The target was small ribosomal subunit protein bS20 from Anaplasma marginale.

Target sequence: MPNHSSAKKMVRVIKERTFSNRVRKSRVRNSVKKFLAVLESKGHLEDAVTAFRAAESNIHKCVNKGVMHRNTAARKVKSLAAKLKAFDLSLQGTST

Starting nanobody, numbered sequentially along the chain: EVQLVESGGGLVQAGGSLRLSCVASGIELSDRYNAWYRQPPGNERDWVATIFLKLLNYADSVKGRFTVSRDNAKNTLYLQMNSLEPEDTATYYCWDIDNDIWGQGTLVTVSS

The predicted pose of the binder on its target:
């Protein structure tokens, strides 16, 4: 039977890219969920910072791989950064 | 009007060092989310480093070699690049996410 390896390789490469993109998107959703959970539970600032860094890294990786448009990533990071800043302030300067 | 101006790029041999500057006007950089990106020739922009408040983060490919910092008095963002490799050849851009503003870029060429 004639070799169809070029077509099979193309299909496999497309499937691997689609799976990888789904994994990258899932990592963003999960890391954002974890970050928000730390904020909601009023956890330690250190834990919130660690979760923020993980979400940030996952978002930038999506932009680098063309999975997420730069403007979408900007909005997501801006939202998370604002929440972390507000959380930090609530721990330091909450007035009565 | 808000502007970001990168400088400090140039030609350097592998193993060398450069320090890039990004001077902001029309905004204050302190406590903002700022980032360095780079665009290798013929490729898409890649994330390099971020600074937010006192928090620093780096892409795996530059961790341990690059250091981002900010001088609030000079309203300037820096990227110290050590142990440069040919793969680091790119146009480097600074980005302010709050205003969604990019600089014009500064070219870094690392020869082997």
């Amino acid at each position: 039977m004639p070799n169809h390896s070029s077509a099979k390789k193309m299909v496999r490469v497309i499937k691997e890219r689609t799976f990888s993109n789904r994994v990258r998107k899932s990592r963003v959703r999960n890391s954002v969920k974890k970050f928000l959970a730390v904020l909601e539970s009023k956890g330690h600032l250190e834990d919130a910072v660690t979760a923020f860094r993980a979400a940030e890294s996952n978002i930038h990786k999506c932009v680098n791989k063309g999975v997420m448009h730069r403007n979408t990533a900007a909005r997501k990071v801006k939202s998370l950064a604002a929440k972390l800043k507000a959380f930090d302030l609530s721990l330091q300067g909450t007035s009565t | 009007e808000v502007q970001l101006v990168e400088s400090g790029g140039g030609l350097v041999q592998a193993g060398g060092s450069l320090r890039l500057s990004c001077v902001a006007s029309g905004i204050e950089l302190s406590d903002r989310y700022n980032a360095w990106y780079r665009q290798p020739p013929g490729n898409e922009r890649d994330w390099v480093a971020t600074i937010f408040l006192k928090l620093l983060n780096y892409a795996d490919s530059v961790k341990g070699r690059f250091t981002v910092s900010r001088d609030n008095a000079k309203n300037t963002l820096y990227l110290q690049m050590n142990s440069l490799e040919p793969e680091d050849t790119a146009t480097y851009y600074c980005w302010d996410i709050d205003n969604d503003i990019w600089g014009q870029g500064t070219l870094v060429t690392v020869s082997s």

All structures and binding outcomes here came from computation, and none was measured in the lab.

The first round changed the binder's CDR2 loop, F to L at position 52 and L to H at position 55, and the predicted outcome was an improvement. The smaller L52 still packed on target F52 and A81, though it gave up L84. H55 stayed against target V49 and added a hydrogen bond to D88, which suggested that a side chain able to both pack and donate a hydrogen bond suited this spot. Neither change was tested alone, and both went into the current lead.

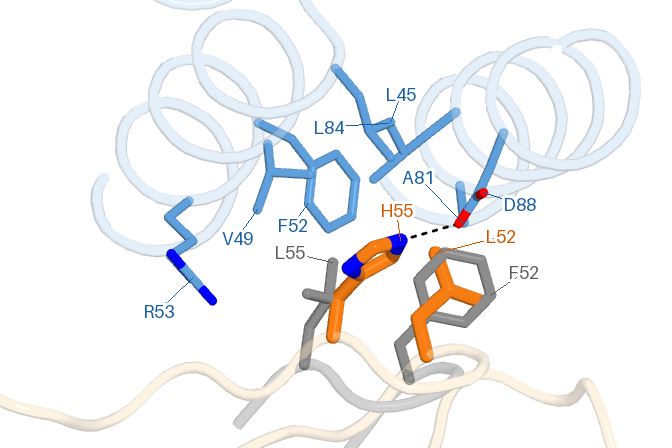
F to L at position 52 and L to H at position 55 (old side chains gray, new ones orange), with target residues including V49, F52, A81 and D88 in blue. Each close-up shows one of several predicted models, with close polar atoms joined by dashes; the text follows the consensus of the predictions, so the two can differ.

Under round two's changes, L to G at position 56 and N to S at position 57, predicted affinity fell sharply. The variant could not be placed reliably on the target. In the lead, binder L56 had made a backbone hydrogen bond to target R53, while N57 had packed on and hydrogen-bonded to both R53 and E56. Serine may have been too short for that job, or glycine may have loosened CDR2. Both were dropped.

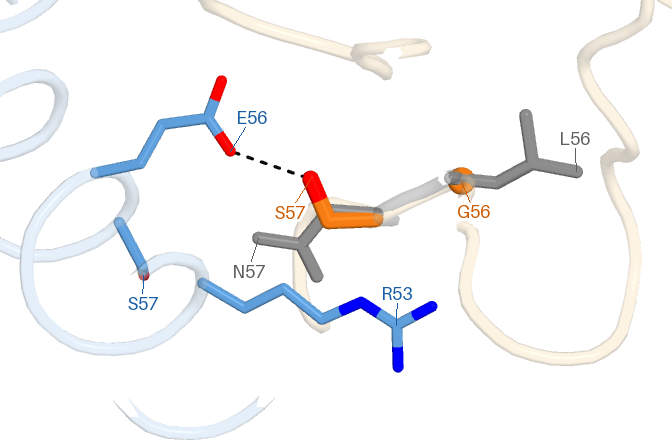
L to G at position 56 and N to S at position 57, beside target R53, E56 and S57.

Round three combined D to E at position 31, T to N at position 50 and N to H at position 57, giving what was likely a far poorer binder than the current lead. No dependable docking emerged. Binder D31, in CDR1, had rested on target K85, and T50 and N57 had both hydrogen-bonded to target E56. Larger side chains might have crowded that acid, but the three effects could not be separated, and the lead stayed.

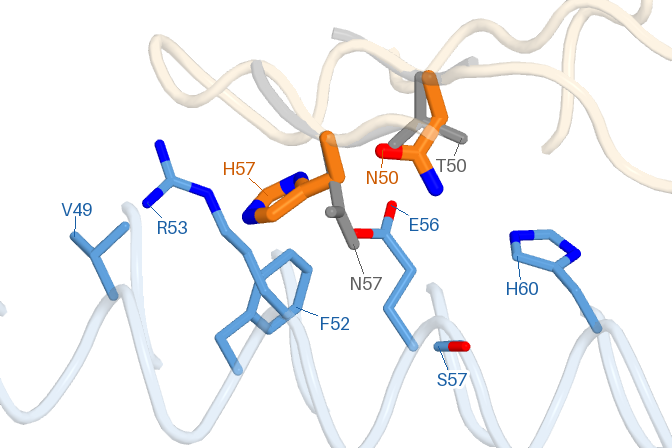
T to N at position 50 and N to H at position 57, laid onto the earlier design's pose near target R53, E56 and H60.

In round four, the variant with I to Q at position 97 gained predicted strength over the current lead. This CDR3 residue had packed on target A74 and V77, and as glutamine it lay against K78. A flexible side chain with a polar tip plausibly suited the lysine, although the contacts did not fully explain the gain: binder Y33 and Y37 also lost their hydrogen bonds to target H60. Q97 was carried forward.

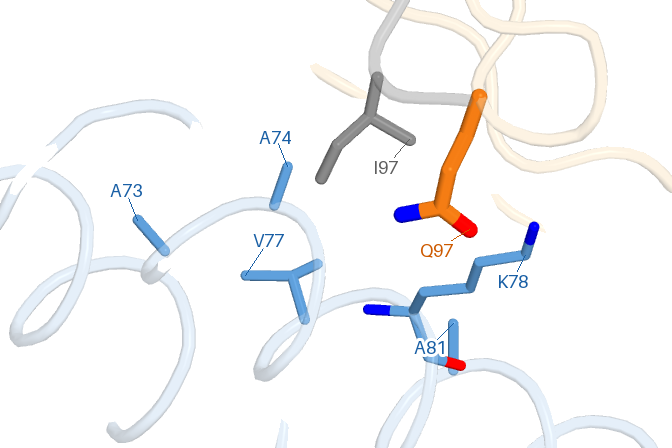
I to Q at position 97, with target A74, V77 and K78.

Round five tried D to W at position 31, and the outcome was a large loss in predicted engagement. Binder D31 had been hydrogen-bonding to target K85 through its backbone, whereas the variant had no trustworthy pose. The bulky indole may have kept CDR1 from approaching closely enough. The change was discarded.

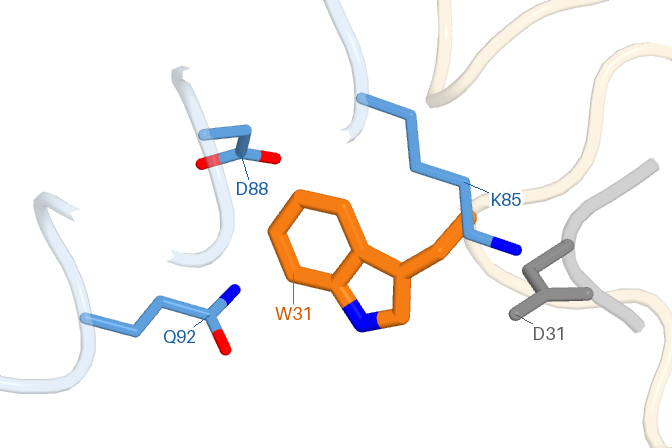
D to W at position 31, near target K85, D88 and Q92.

With Y to V at position 33 in round six, modelled affinity dropped steeply. The binding arrangement became uncertain. This CDR1 tyrosine had packed on target F52, E56, V77 and A81 while hydrogen-bonding to E56. Valine offers neither the ring's reach nor its hydroxyl, so this single change pointed to Y33 as an anchor, and the tyrosine stayed.

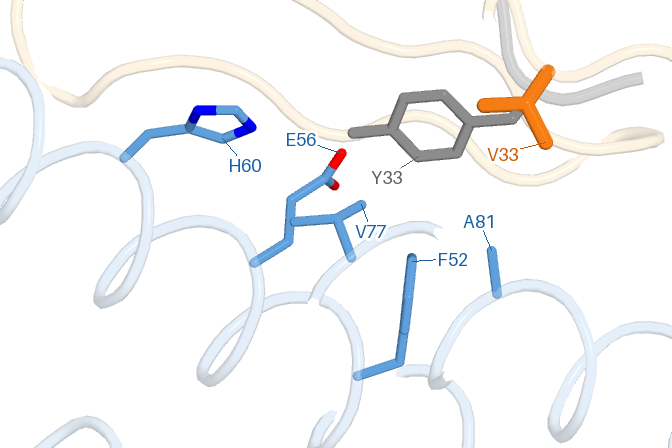
Y to V at position 33, among target F52, E56, V77 and A81.

Round seven paired D to G at position 31 with H to F at position 55, and the result was likely a poorer binder than the current lead. Binder G31 preserved the backbone bond to target K85. F55 spread across target L45, V49 and L84 but could not hydrogen-bond to D88 as histidine had. The lost polar contact was the more visible suspect, and the pair was set aside.

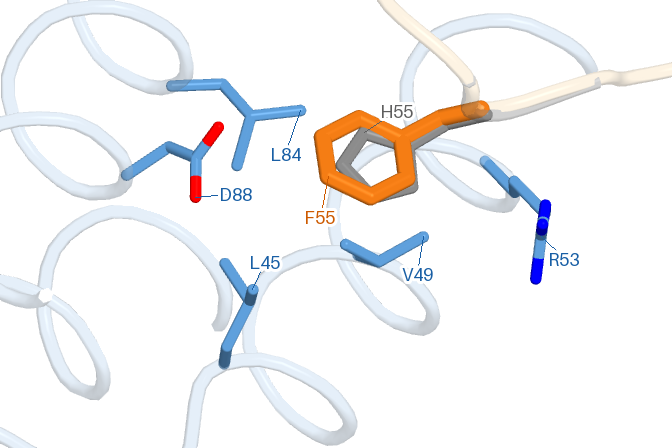
H to F at position 55, with target L45, V49, L84 and D88.

Round eight's variant, with D to T at position 31, K to R at position 54 and L to T at position 56, was predicted to interact more strongly than the current lead. Binder T31 kept the backbone bond to target K85 and hydrogen-bonded to it further. In CDR2, K54 had found no lasting partner, but R54, with its broad guanidinium group, formed a salt bridge with target D88. T56 retained the backbone bond to target R53. All three were adopted, with the credit undivided.

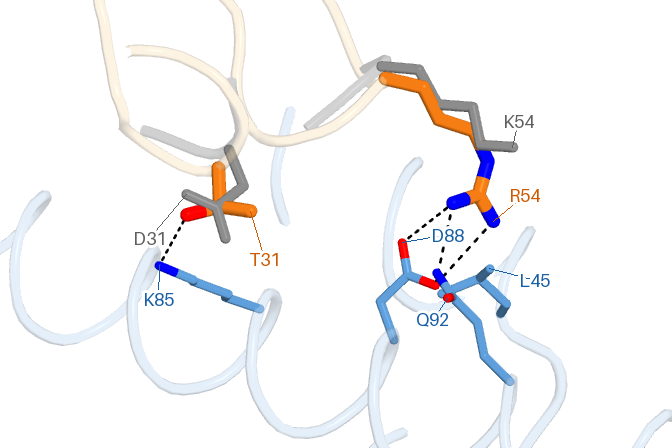
D to T at position 31 and K to R at position 54, near target K85 and D88.

In round nine, the outcome of T to G at position 31 and N to S at position 99 was better predicted engagement. Binder G31 kept only the backbone bond to target K85, and position 99, in CDR3, had no consistent contact before or after. Framework residue W47 gained packing on target E56, but the contacts offered little explanation. Both changes joined the lead. Glycine's acceptance here strengthened the suspicion that F55 had caused the loss in round seven.

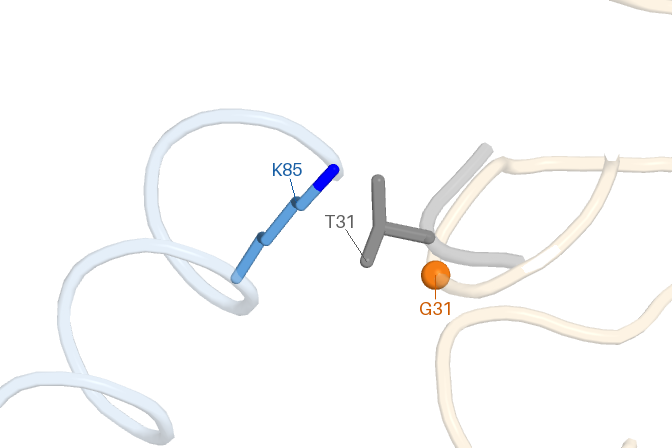
T to G at position 31, beside target K85.

Under round ten's changes, E to S at position 28, N to L at position 34 and D to E at position 98, predicted affinity moved downward. The two CDR1 positions made no regular contact with the target in either form. In CDR3, D98 had only grazed target K78, and E98 lost even that. Binder W47 also came off target E56. An indirect effect on loop shape was possible, but the cause was unclear, and none was kept.

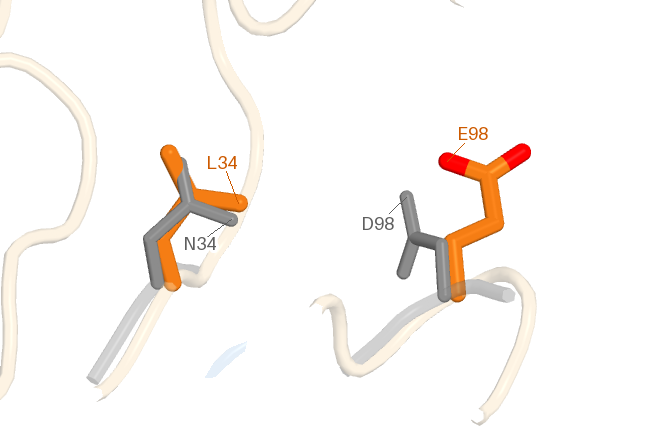
N to L at position 34 and D to E at position 98, with no target residue close enough to be drawn.

Round eleven made three CDR2 changes, L to Y at position 52, L to I at position 53 and N to D at position 57, and likely produced a much weaker binder. No convincing complex was obtained. Binder L52 had packed on target A81, L84 and K85, and L53 on K85 and D88. Reshaping those side chains could have spoiled the fit, while aspartate at 57 would have brought a negative charge beside target E56. The lead was unchanged.

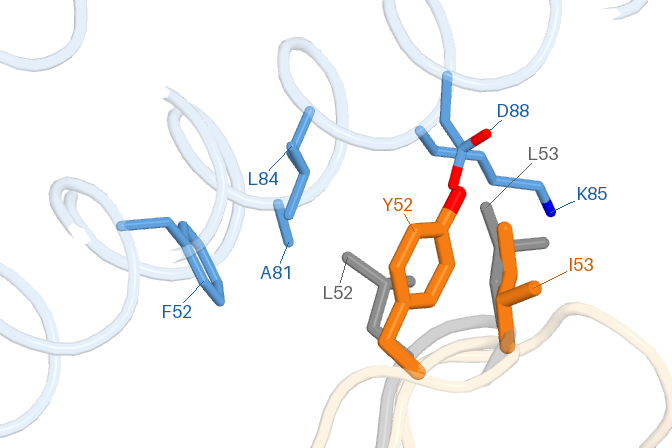
L to Y at position 52 and L to I at position 53, laid onto the earlier design's pose near target A81, L84, K85 and D88.

In round twelve, the variant with Y to N at position 33, T to N at position 50 and N to R at position 57 lost much of its predicted strength. Its position on the target was unresolved. All three original residues had hydrogen-bonded to target E56, and N57 had also bonded to target S57 and the backbone of R53. The replacements were polar too, which suggested that this site needed a particular geometry as well as hydrogen-bonding groups. They were rejected.

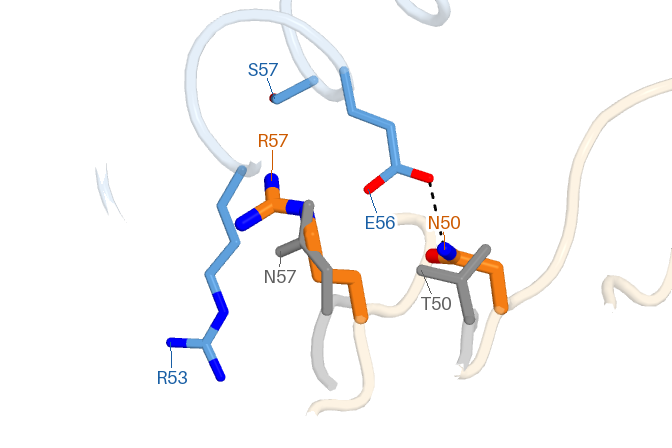
T to N at position 50 and N to R at position 57, beside target R53, E56 and S57.

Round thirteen tested G to Q at position 31, R to L at position 54 and Q to F at position 97, and the outcome was a heavy predicted loss. Again no reliable pose was found. Leucine could not supply the salt bridge to target D88, phenylalanine put a rigid ring where glutamine had met target K78, and position 31 grew larger beside target K85. Any of these might have contributed, and none went forward.

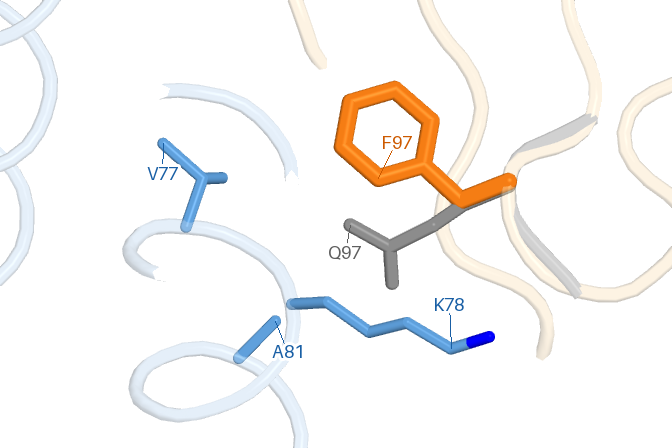
Q to F at position 97, laid onto the earlier design's pose near target V77, K78 and A81.

With round fourteen's H to F at position 55, Q to L at position 97 and S to D at position 99, expected affinity declined. Binder F55 packed on target L45, V49, L84 and D88, again without the hydrogen bond. L97 covered target A74, V77 and K78, and D99 had no stable partner. Meanwhile binder Y33 slipped off target A81, and W47 and T50 stopped packing on E56. The added hydrophobic contact apparently did not repay these losses, so the lead stood.

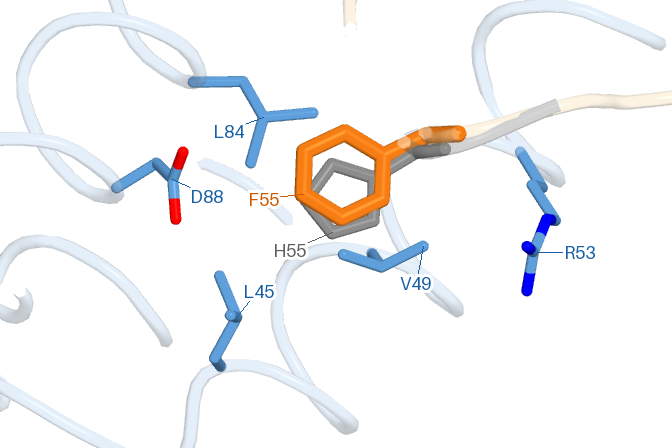
H to F at position 55, against target L45, V49, L84 and D88.

Round fifteen changed only R to Y at position 54, which likely gave a poorer binder than the current lead. The salt bridge to target D88 disappeared, and the tyrosine merely brushed target L45, D88 and Q92. The large neutral ring seemed to gain little in exchange, and arginine was retained.

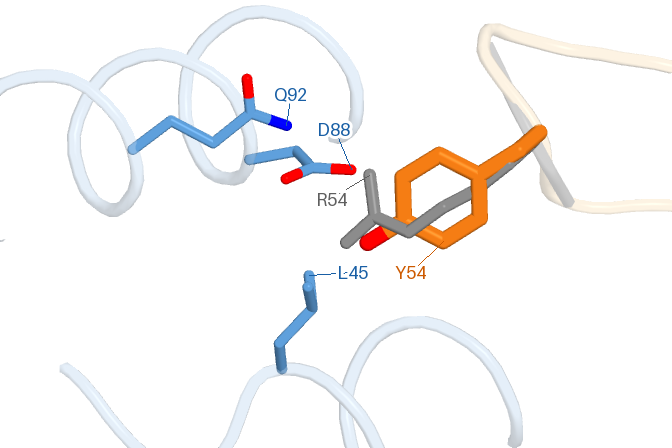
R to Y at position 54, near target L45, D88 and Q92.

In round sixteen, the variant with R to H at position 54 roughly kept the predicted strength of the current lead. Histidine made only glancing contact with target D88, so the salt bridge appeared dispensable, and its loss alone could not explain the tyrosine result. The smaller ring may simply have fitted more easily. The lead kept R54.

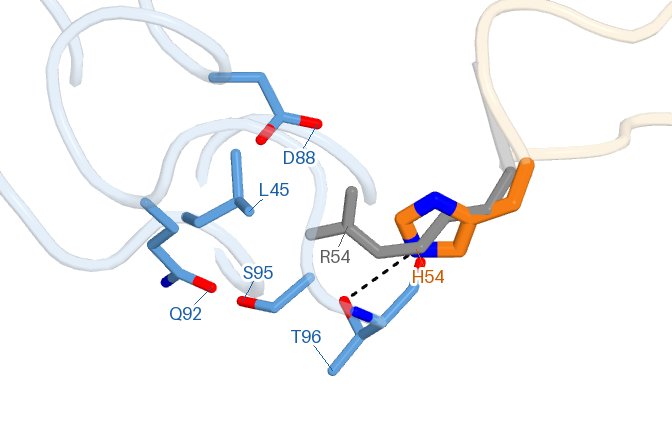
R to H at position 54, near target L45, D88 and Q92.

The best design overall came from round nine and was predicted to bind far better than the start, with a confidently modelled interface. It differed from the start at G31, L52, R54, H55, T56, Q97 and S99.

Final sequence: EVQLVESGGGLVQAGGSLRLSCVASGIELSGRYNAWYRQPPGNERDWVATILLRHTNYADSVKGRFTVSRDNAKNTLYLQMNSLEPEDTATYYCWDQDSDIWGQGTLVTVSS

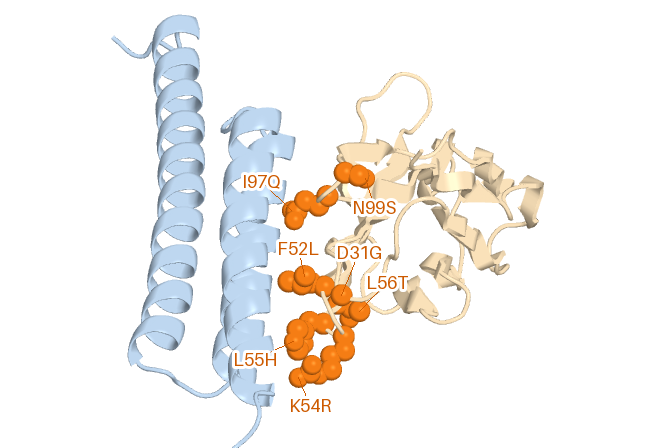
The whole final complex, with the target pale blue, the binder pale orange and the side chains that differ from the start as orange spheres.

The predictions favored a binder that met this helical surface with close packing and well-placed polar groups. Binder Y33, T50 and N57 surrounded target E56, with the tyrosine ring also covering target F52, V77 and A81. Every variant that altered this trio fared far worse, although only Y33 was changed alone. Toward target K85 and D88, the favored arrangement had leucines at binder positions 52 and 53, a histidine at 55 that could both pack and hydrogen-bond, and arginine or histidine at 54. Position 31 reached target K85 through its backbone and did well with glycine or threonine, while glutamine was preferred to isoleucine at 97, beside target K78. In the framework, W47 packed on target E56 and H60, and E44 and D60 formed salt bridges with target R70 and K61, but these positions were never varied.

The predictions argued against disturbing the group around target E56, and against tryptophan at binder position 31 or tyrosine at 54. Less directly, they discouraged trading the polar side chains at 55 and 97 for hydrophobic ones, even where those touched more of the target.